The starting design is a 120-residue nanobody that sits with all three CDR loops against a largely hydrophobic patch of acetoacetate decarboxylase from Bermanella marisrubri. All structures and outcomes here are computed rather than measured, with each effect judged by comparing predicted interfaces.

Target sequence: MEDAMTSIAPAPWSLEGSGYILLCRFSEEFIKNHAHMDPRLLRAFNGGLGTLMLVDYQQSNVGPYQELLLIPGRLRLDRRGYFHIPQIYVSSQDSIDNGRKNWGIPKRLATFKMEQKAGYEEIIVTSQEGSKGRFQFKPKGPRVPFTTALLPKAFKRLIQFDDADRCLLTQISGSGKMQWLKVQDINIEASLMAPVSKQHVLAAIKVPDFKLCFPTAEELDKQQLALSVTD

Starting nanobody: QVQLQESGGGLVQPGGSLRLSCAASGSFLFIFAMGWYRQAPGKQREQVATIIIFDYAIYADSVKGRFTISRDNAKNTVYLQMNSLKPEDTAVYYCNAKFTTGHTDLAESWGQGTQVTVSS

Structure prediction before any mutation:
Amino acid sequence: MEDAMTSIAPAPWSLEGSGYILLCRFSEEFIKNHAHMDPRLLRAFNGGLGTLMLVDYQQSNVGPYQELLLIPGRLRLDRRGYFHIPQIYVSSQDSIDNGRKNWGIPKRLATFKMEQKAGYEEIIVTSQEGSKGRFQFKPKGPRVPFTTALLPKAFKRLIQFDDADRCLLTQISGSGKMQWLKVQDINIEASLMAPVSKQHVLAAIKVPDFKLCFPTAEELDKQQLALSVTD
Amino acid sequence: QVQLQESGGGLVQPGGSLRLSCAASGSFLFIFAMGWYRQAPGKQREQVATIIIFDYAIYADSVKGRFTISRDNAKNTVYLQMNSLKPEDTAVYYCNAKFTTGHTDLAESWGQGTQVTVSS
């Protein structure tokens, strides 16, 4: 408790761990009703592929922690593509404080229980209010390397508003291994976050190890971005 | 089950061009990779070009700069533009798709193959 309140860890961050990435398709109506996005960014929502991610950081600038996050899909602003995280839980208060300060990421506290069961992996996420999400996964097949250097920039450009209403751009990089993942079950109470279900999932992978870099964010000109948004 | 319909093969002179097409149809949840493999007589089948999600393309070294893969998402169709063709490009070209079915199960389909012959 005391250590979380005193830890300051500015960008850049180097992180290592494992995770689960669920590639999803969300309707505009689902995102409007459930993602709770800033209206300025919701107007920029351009469909495409979204994700739900569960991450077990084994090393970070604030020590180990776990994370559950939603990416609704592609945003288009000023003829450029971005991704955005409107809903995210982490298990570390230090991650919350520094993530909000460094990148405008709206982290909230939750507890994570990750267990290997007979034939599948189970993750239970519980918010401070007692809302729950449960995930059951079966990793399958060989592990293969990947790098984000090969992805389009739109999937590496994170856009967030911080607590001072600054518009922040963070260009993320990373590499690791991936293997196929069967999603056995997803049950998310709507009080926790957008109630993503198996029907939204198009494909899923396990990332059994990765390295990730979150650099110092750049402030973007909100006036210029507003002028690029069409009505 | 995904069915793949190939077209565009044929006979061409060295330095010429051909464009292959492969249309995917049938029952699937999500096609995450489509592409082309080729097999010359007496040789093993080799990857030529693959397009994955976000239109990221992967090429064999022997075809980089000469071949371009592209995708029409509305038609679930991929195209292989083959320029500056050489006799060593002579092969049967097979379309491949990797996709998910219900409950995110992996599956793979192959086309029947189309002959490409580059003859001086």

In CDR1, Leu29 and Phe30 rest on the target's Leu202, with Phe30 also reaching Leu23, while Phe32 lies against Trp180. In CDR2, Phe54 meets the target's Leu49, Pro152 and Phe155, and Tyr56 meets Leu150. CDR3 sets Thr100 and Leu106 against target Trp180, makes hydrogen bonds through Thr100 and Thr104, and forms a salt bridge from Asp105 to target Lys182.

The first round tries His103Trp in CDR3, and the variant is predicted to bind the target more loosely. The histidine only grazes the target's Lys182, Val183 and Lys198, and with tryptophan the binder has no reliable placement. The larger ring may be hard to accommodate there.

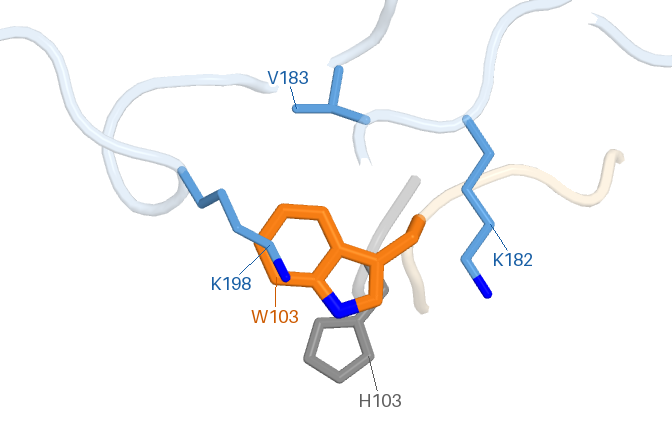
His103Trp laid onto the earlier pose, with the old side chain gray, the new one orange, and target Lys182, Val183 and Lys198 blue. Only one of the repeated predictions is pictured each time, with dashes for its possible hydrogen bonds; the description keeps to bonds found in a majority of the models.

When Leu106Ile is introduced into the starting design, predicted binding weakens. Leucine lies against the target's Trp180, whereas the isoleucine variant cannot be placed with confidence. The two are the same size, so shape probably matters: isoleucine branches closer to the backbone.

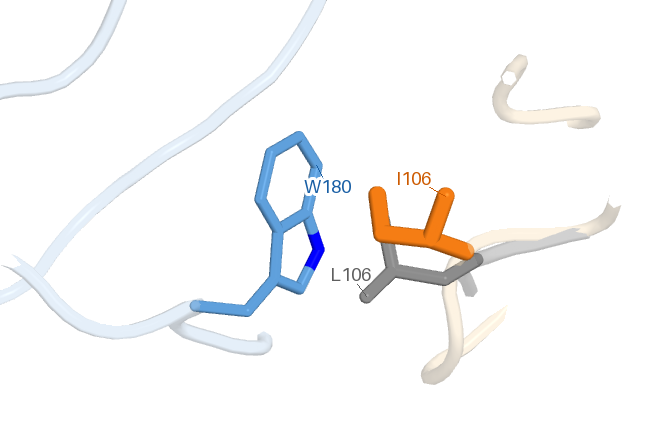
Leu106Ile overlaid on the earlier pose, beside target Trp180.

Thr104Val, tested next, is expected to come out behind the starting design. Thr104 hydrogen-bonds through its backbone to target Trp180 and also bonds to the backbone of target Val183. Valine has a similar shape but no hydroxyl, and losing that polar group may be why the pose becomes uncertain.

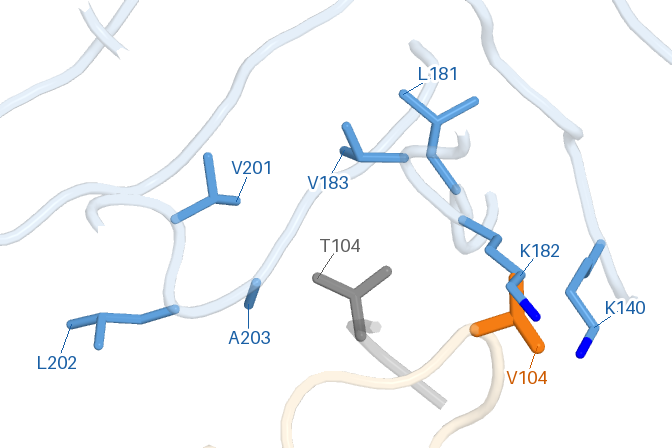
Thr104Val overlaid on the earlier pose, with target Lys140, Leu181 to Val183 and Val201 to Ala203.

Once Phe54Arg is introduced, the modelled interaction weakens. The phenylalanine sits among the target's Leu49, Pro152 and Phe155, and the arginine variant finds no convincing pose. A charged group likely suits these nonpolar loop residues poorly. The starting design remains the best so far.

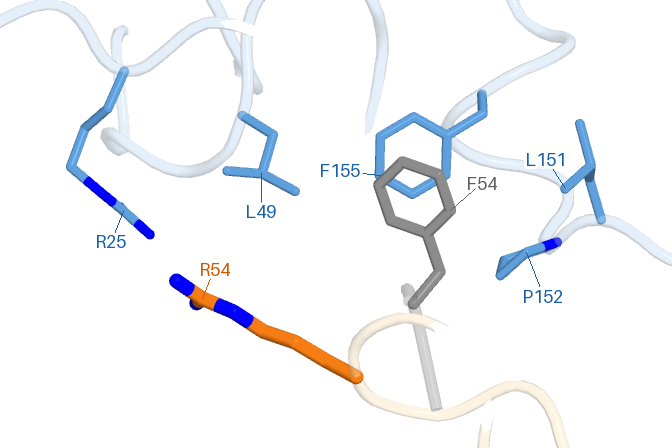
Phe54Arg overlaid on the earlier pose, with target Arg25, Leu49, Leu151, Pro152 and Phe155.

Swapping in Ile52Phe/His103Ala is predicted to make the nanobody a stronger binder. Neither position does much directly. Ile52 has no consistent contact and Phe52 only brushes target Met178, while Ala103 skims the same residues the histidine did.

The larger changes are nearby in CDR2. The binder's Ile53 now meets target Leu23, and its Tyr56 rests on target Phe146 and hydrogen-bonds to the backbone of Thr147, although its Phe54 lets go of target Pro152. The loop seems to settle differently, but the gain cannot be assigned to either mutation alone. Both are carried forward.

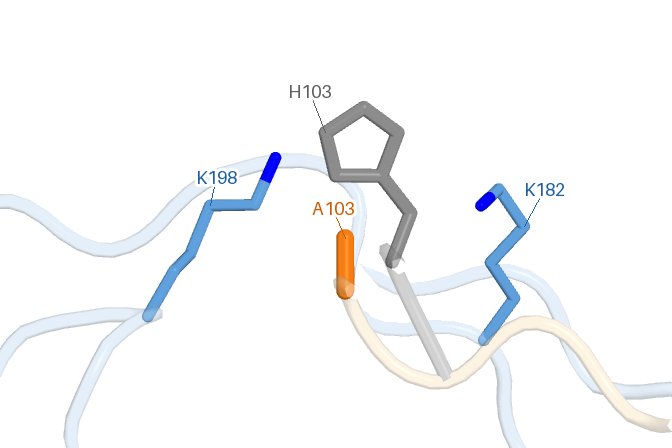
His103Ala beside target Lys182 and Lys198.

With Leu29Arg added, the binder is expected to hold the target more avidly. Arginine keeps the contact that leucine made with target Leu202 and adds hydrogen bonds to the backbone of Gln199 and Val201. Its long stem can stand in for a hydrophobic residue while its tip donates to backbone carbonyls, which plausibly explains the gain. Arg29 joins the best design so far.

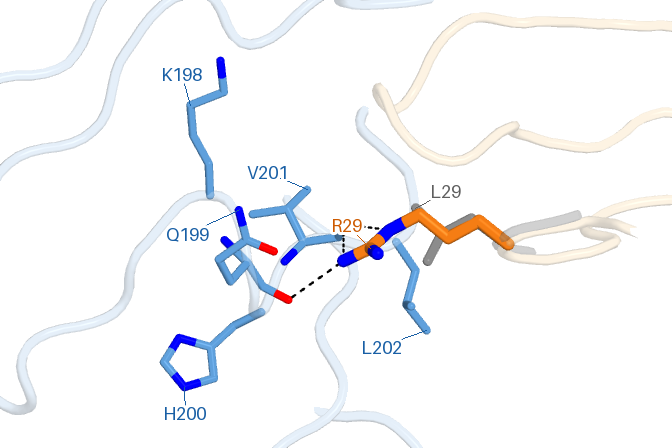
Leu29Arg alongside the target stretch from Lys198 to Leu202.

The next round brings Arg29Trp/Leu106Met, and the variant is predicted to bind far more loosely. No dependable pose emerges. Tryptophan cannot reproduce arginine's hydrogen-bonding tip, and methionine replaces the leucine on target Trp180 with a more flexible chain. Either or both could be responsible, and neither is kept.

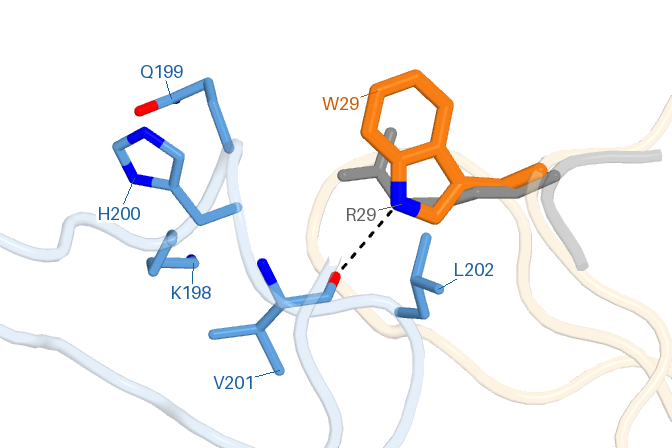
Arg29Trp with target Lys198, Gln199, His200, Val201 and Leu202.

When Phe54Ile goes into the best design so far, computed binding is greatly weakened. Here the phenylalanine spans the target's Leu23, Leu49 and Phe155, while isoleucine reaches only Leu151 and Phe155. The losses spread: the binder's Arg29, Phe30 and Ile53 stop packing against target Leu202, Leu49 and Leu23, respectively. Together with the arginine result, this suggests that position 54 needs the ring's reach and shape as well as its hydrophobicity.

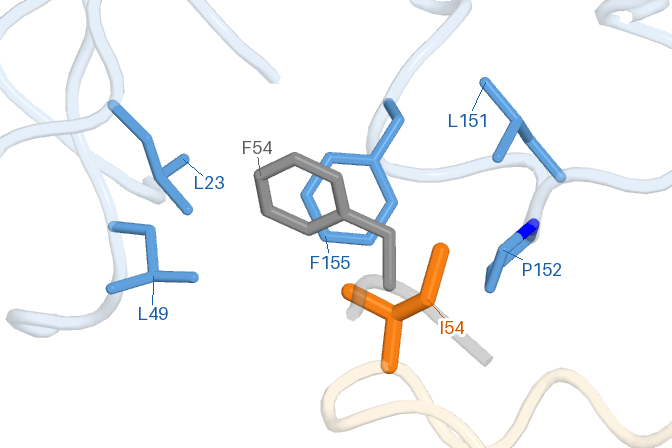
Phe54Ile among target Leu23, Leu49, Leu151, Pro152 and Phe155.

Ile53Asn is predicted to fall far behind the best design so far. Isoleucine leans on target Leu23. With asparagine the binder takes a different pose, in which the new residue contacts target Ser14 and hydrogen-bonds to the backbone of Leu15 and Leu212. New hydrogen bonds are no guarantee of progress, and these apparently do not make up for the original hydrophobic fit.

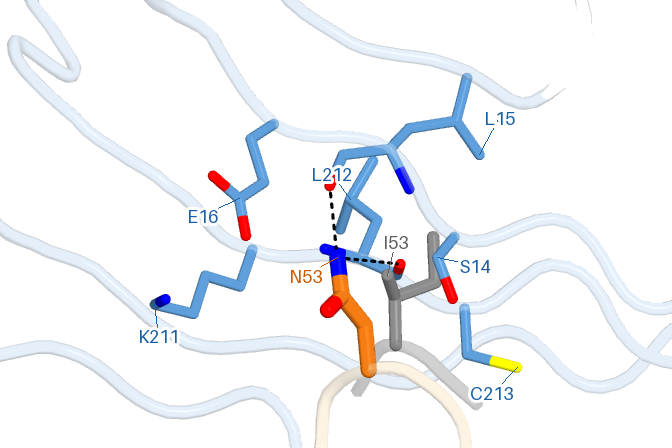
Ile53Asn with the old binder laid onto the new pose, near target Ser14 to Glu16 and Lys211 to Cys213.

Once Phe30Glu is introduced, the predicted interaction weakens sharply. Phe30 lies against the target's Leu23, Leu49 and Leu202, and the glutamate variant has no trustworthy placement. Burying a carboxylate among leucines would be costly, which is a likely reason.

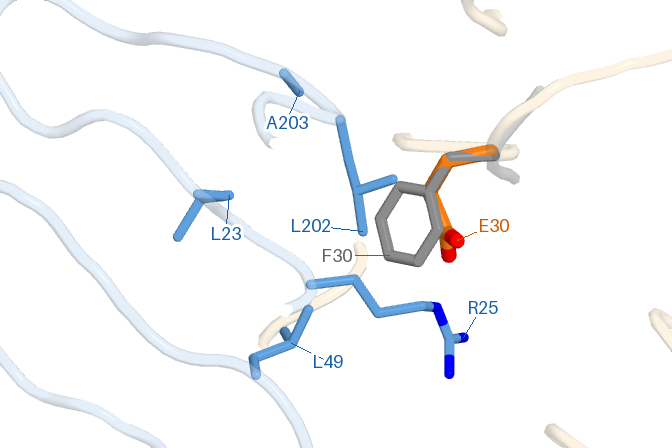
Phe30Glu with target Leu23, Arg25, Leu49, Leu202 and Ala203.

Swapping in Phe30Trp leaves a much weaker binder in the prediction, again with an uncertain pose. Tryptophan is aromatic and uncharged, so charge cannot explain both results at this position. The target's leucine cluster appears to favor a nonpolar side chain with phenylalanine's dimensions.

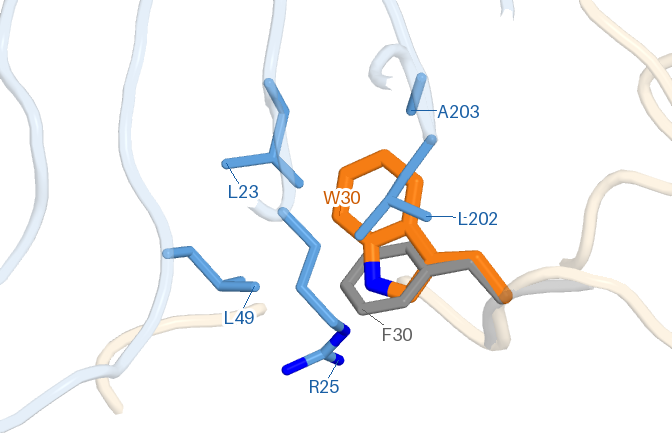
Phe30Trp overlaid on the earlier pose, with target Leu23, Arg25, Leu49, Leu202 and Ala203.

With Ile53Met, the nanobody is expected to bind less avidly. Both side chains rest on target Leu23, so the contacts do not explain the difference. Isoleucine stays.

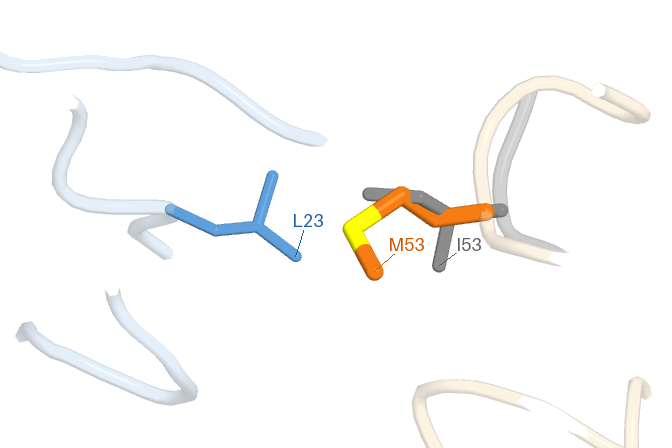
Ile53Met beside target Leu23.

With Phe32Trp in place, the binder is modelled as holding the target more loosely. This is despite a wider footprint: tryptophan keeps the contact with target Trp180 and adds Met178 and Ile205, and the binder's Phe30, Phe52 and Asp105 also gain packing. The binder's Asp55 does lose its contact with target Pro152, but that is no clear explanation. Touching more of the target need not mean fitting it better, and Phe32 is retained.

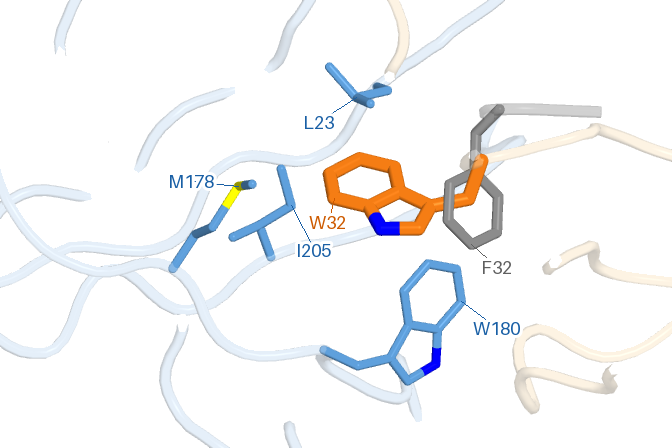
Phe32Trp with target Leu23, Met178, Trp180 and Ile205.

When Thr104Val is tried again, now in the design carrying Leu29Arg/Ile52Phe/His103Ala, predicted binding improves greatly, and the mutation is kept. In this background Thr104 no longer makes its original hydrogen bonds and only grazes target Trp180 and Val201. Valine lightly touches those two along with Lys182, Leu202 and Ala203, and the binder's Ile53 gains a contact with target Leu49.

These modest changes do not fully account for so large an effect. A reasonable reading is that the hydroxyl is useful while it has a partner, as in the starting design, and that without one a methyl group better suits the mostly nonpolar surroundings.

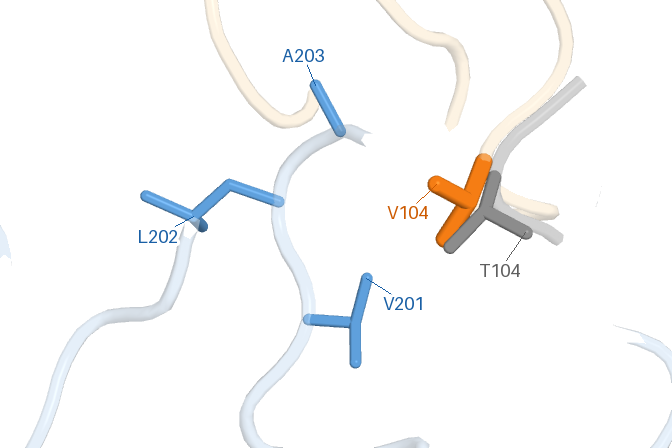
Thr104Val beside target Val201, Leu202 and Ala203.

The best design overall is Leu29Arg/Ile52Phe/His103Ala/Thr104Val. It is predicted to bind far better than the starting nanobody, with a confidently modelled interface.

Final sequence: QVQLQESGGGLVQPGGSLRLSCAASGSFRFIFAMGWYRQAPGKQREQVATIFIFDYAIYADSVKGRFTISRDNAKNTVYLQMNSLKPEDTAVYYCNAKFTTGAVDLAESWGQGTQVTVSS

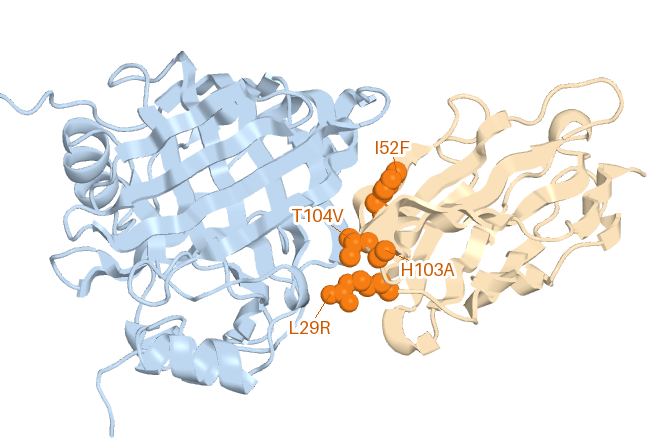
The whole final complex, with the target pale blue, the binder pale orange and the side chains that differ from the start as orange spheres.

For this target, the predictions favor a closely fitted hydrophobic center. The binder's Phe30, Ile53 and Phe54 share the target's Leu23 and Leu49, with Phe30 extending to Leu202 and Phe54 to Phe83 and Phe155. The binder's Phe32, Thr100 and Leu106 gather around target Trp180, while its Asp55 and Tyr56 cover the target stretch from Phe146 to Phe155. Among the side chains tried, phenylalanine is preferred at 30, 32 and 54, isoleucine at 53 and leucine at 106.

Around that center, the predictions favor polar groups with definite partners. The binder's Arg29, Tyr56 and Thr100 hydrogen-bond to target backbone, and its Asp105 side chain and Ala103 backbone engage target Lys182. Phe52 and Ala103 are supported only as a pair, and valine at 104 only in the later background, so a rejected mutation can deserve another try once its surroundings change.

The predictions argue against charged or polar residues at 30, 53 and 54, against tryptophan at 30, 32 or 103, and against assuming that one hydrophobic side chain can replace another.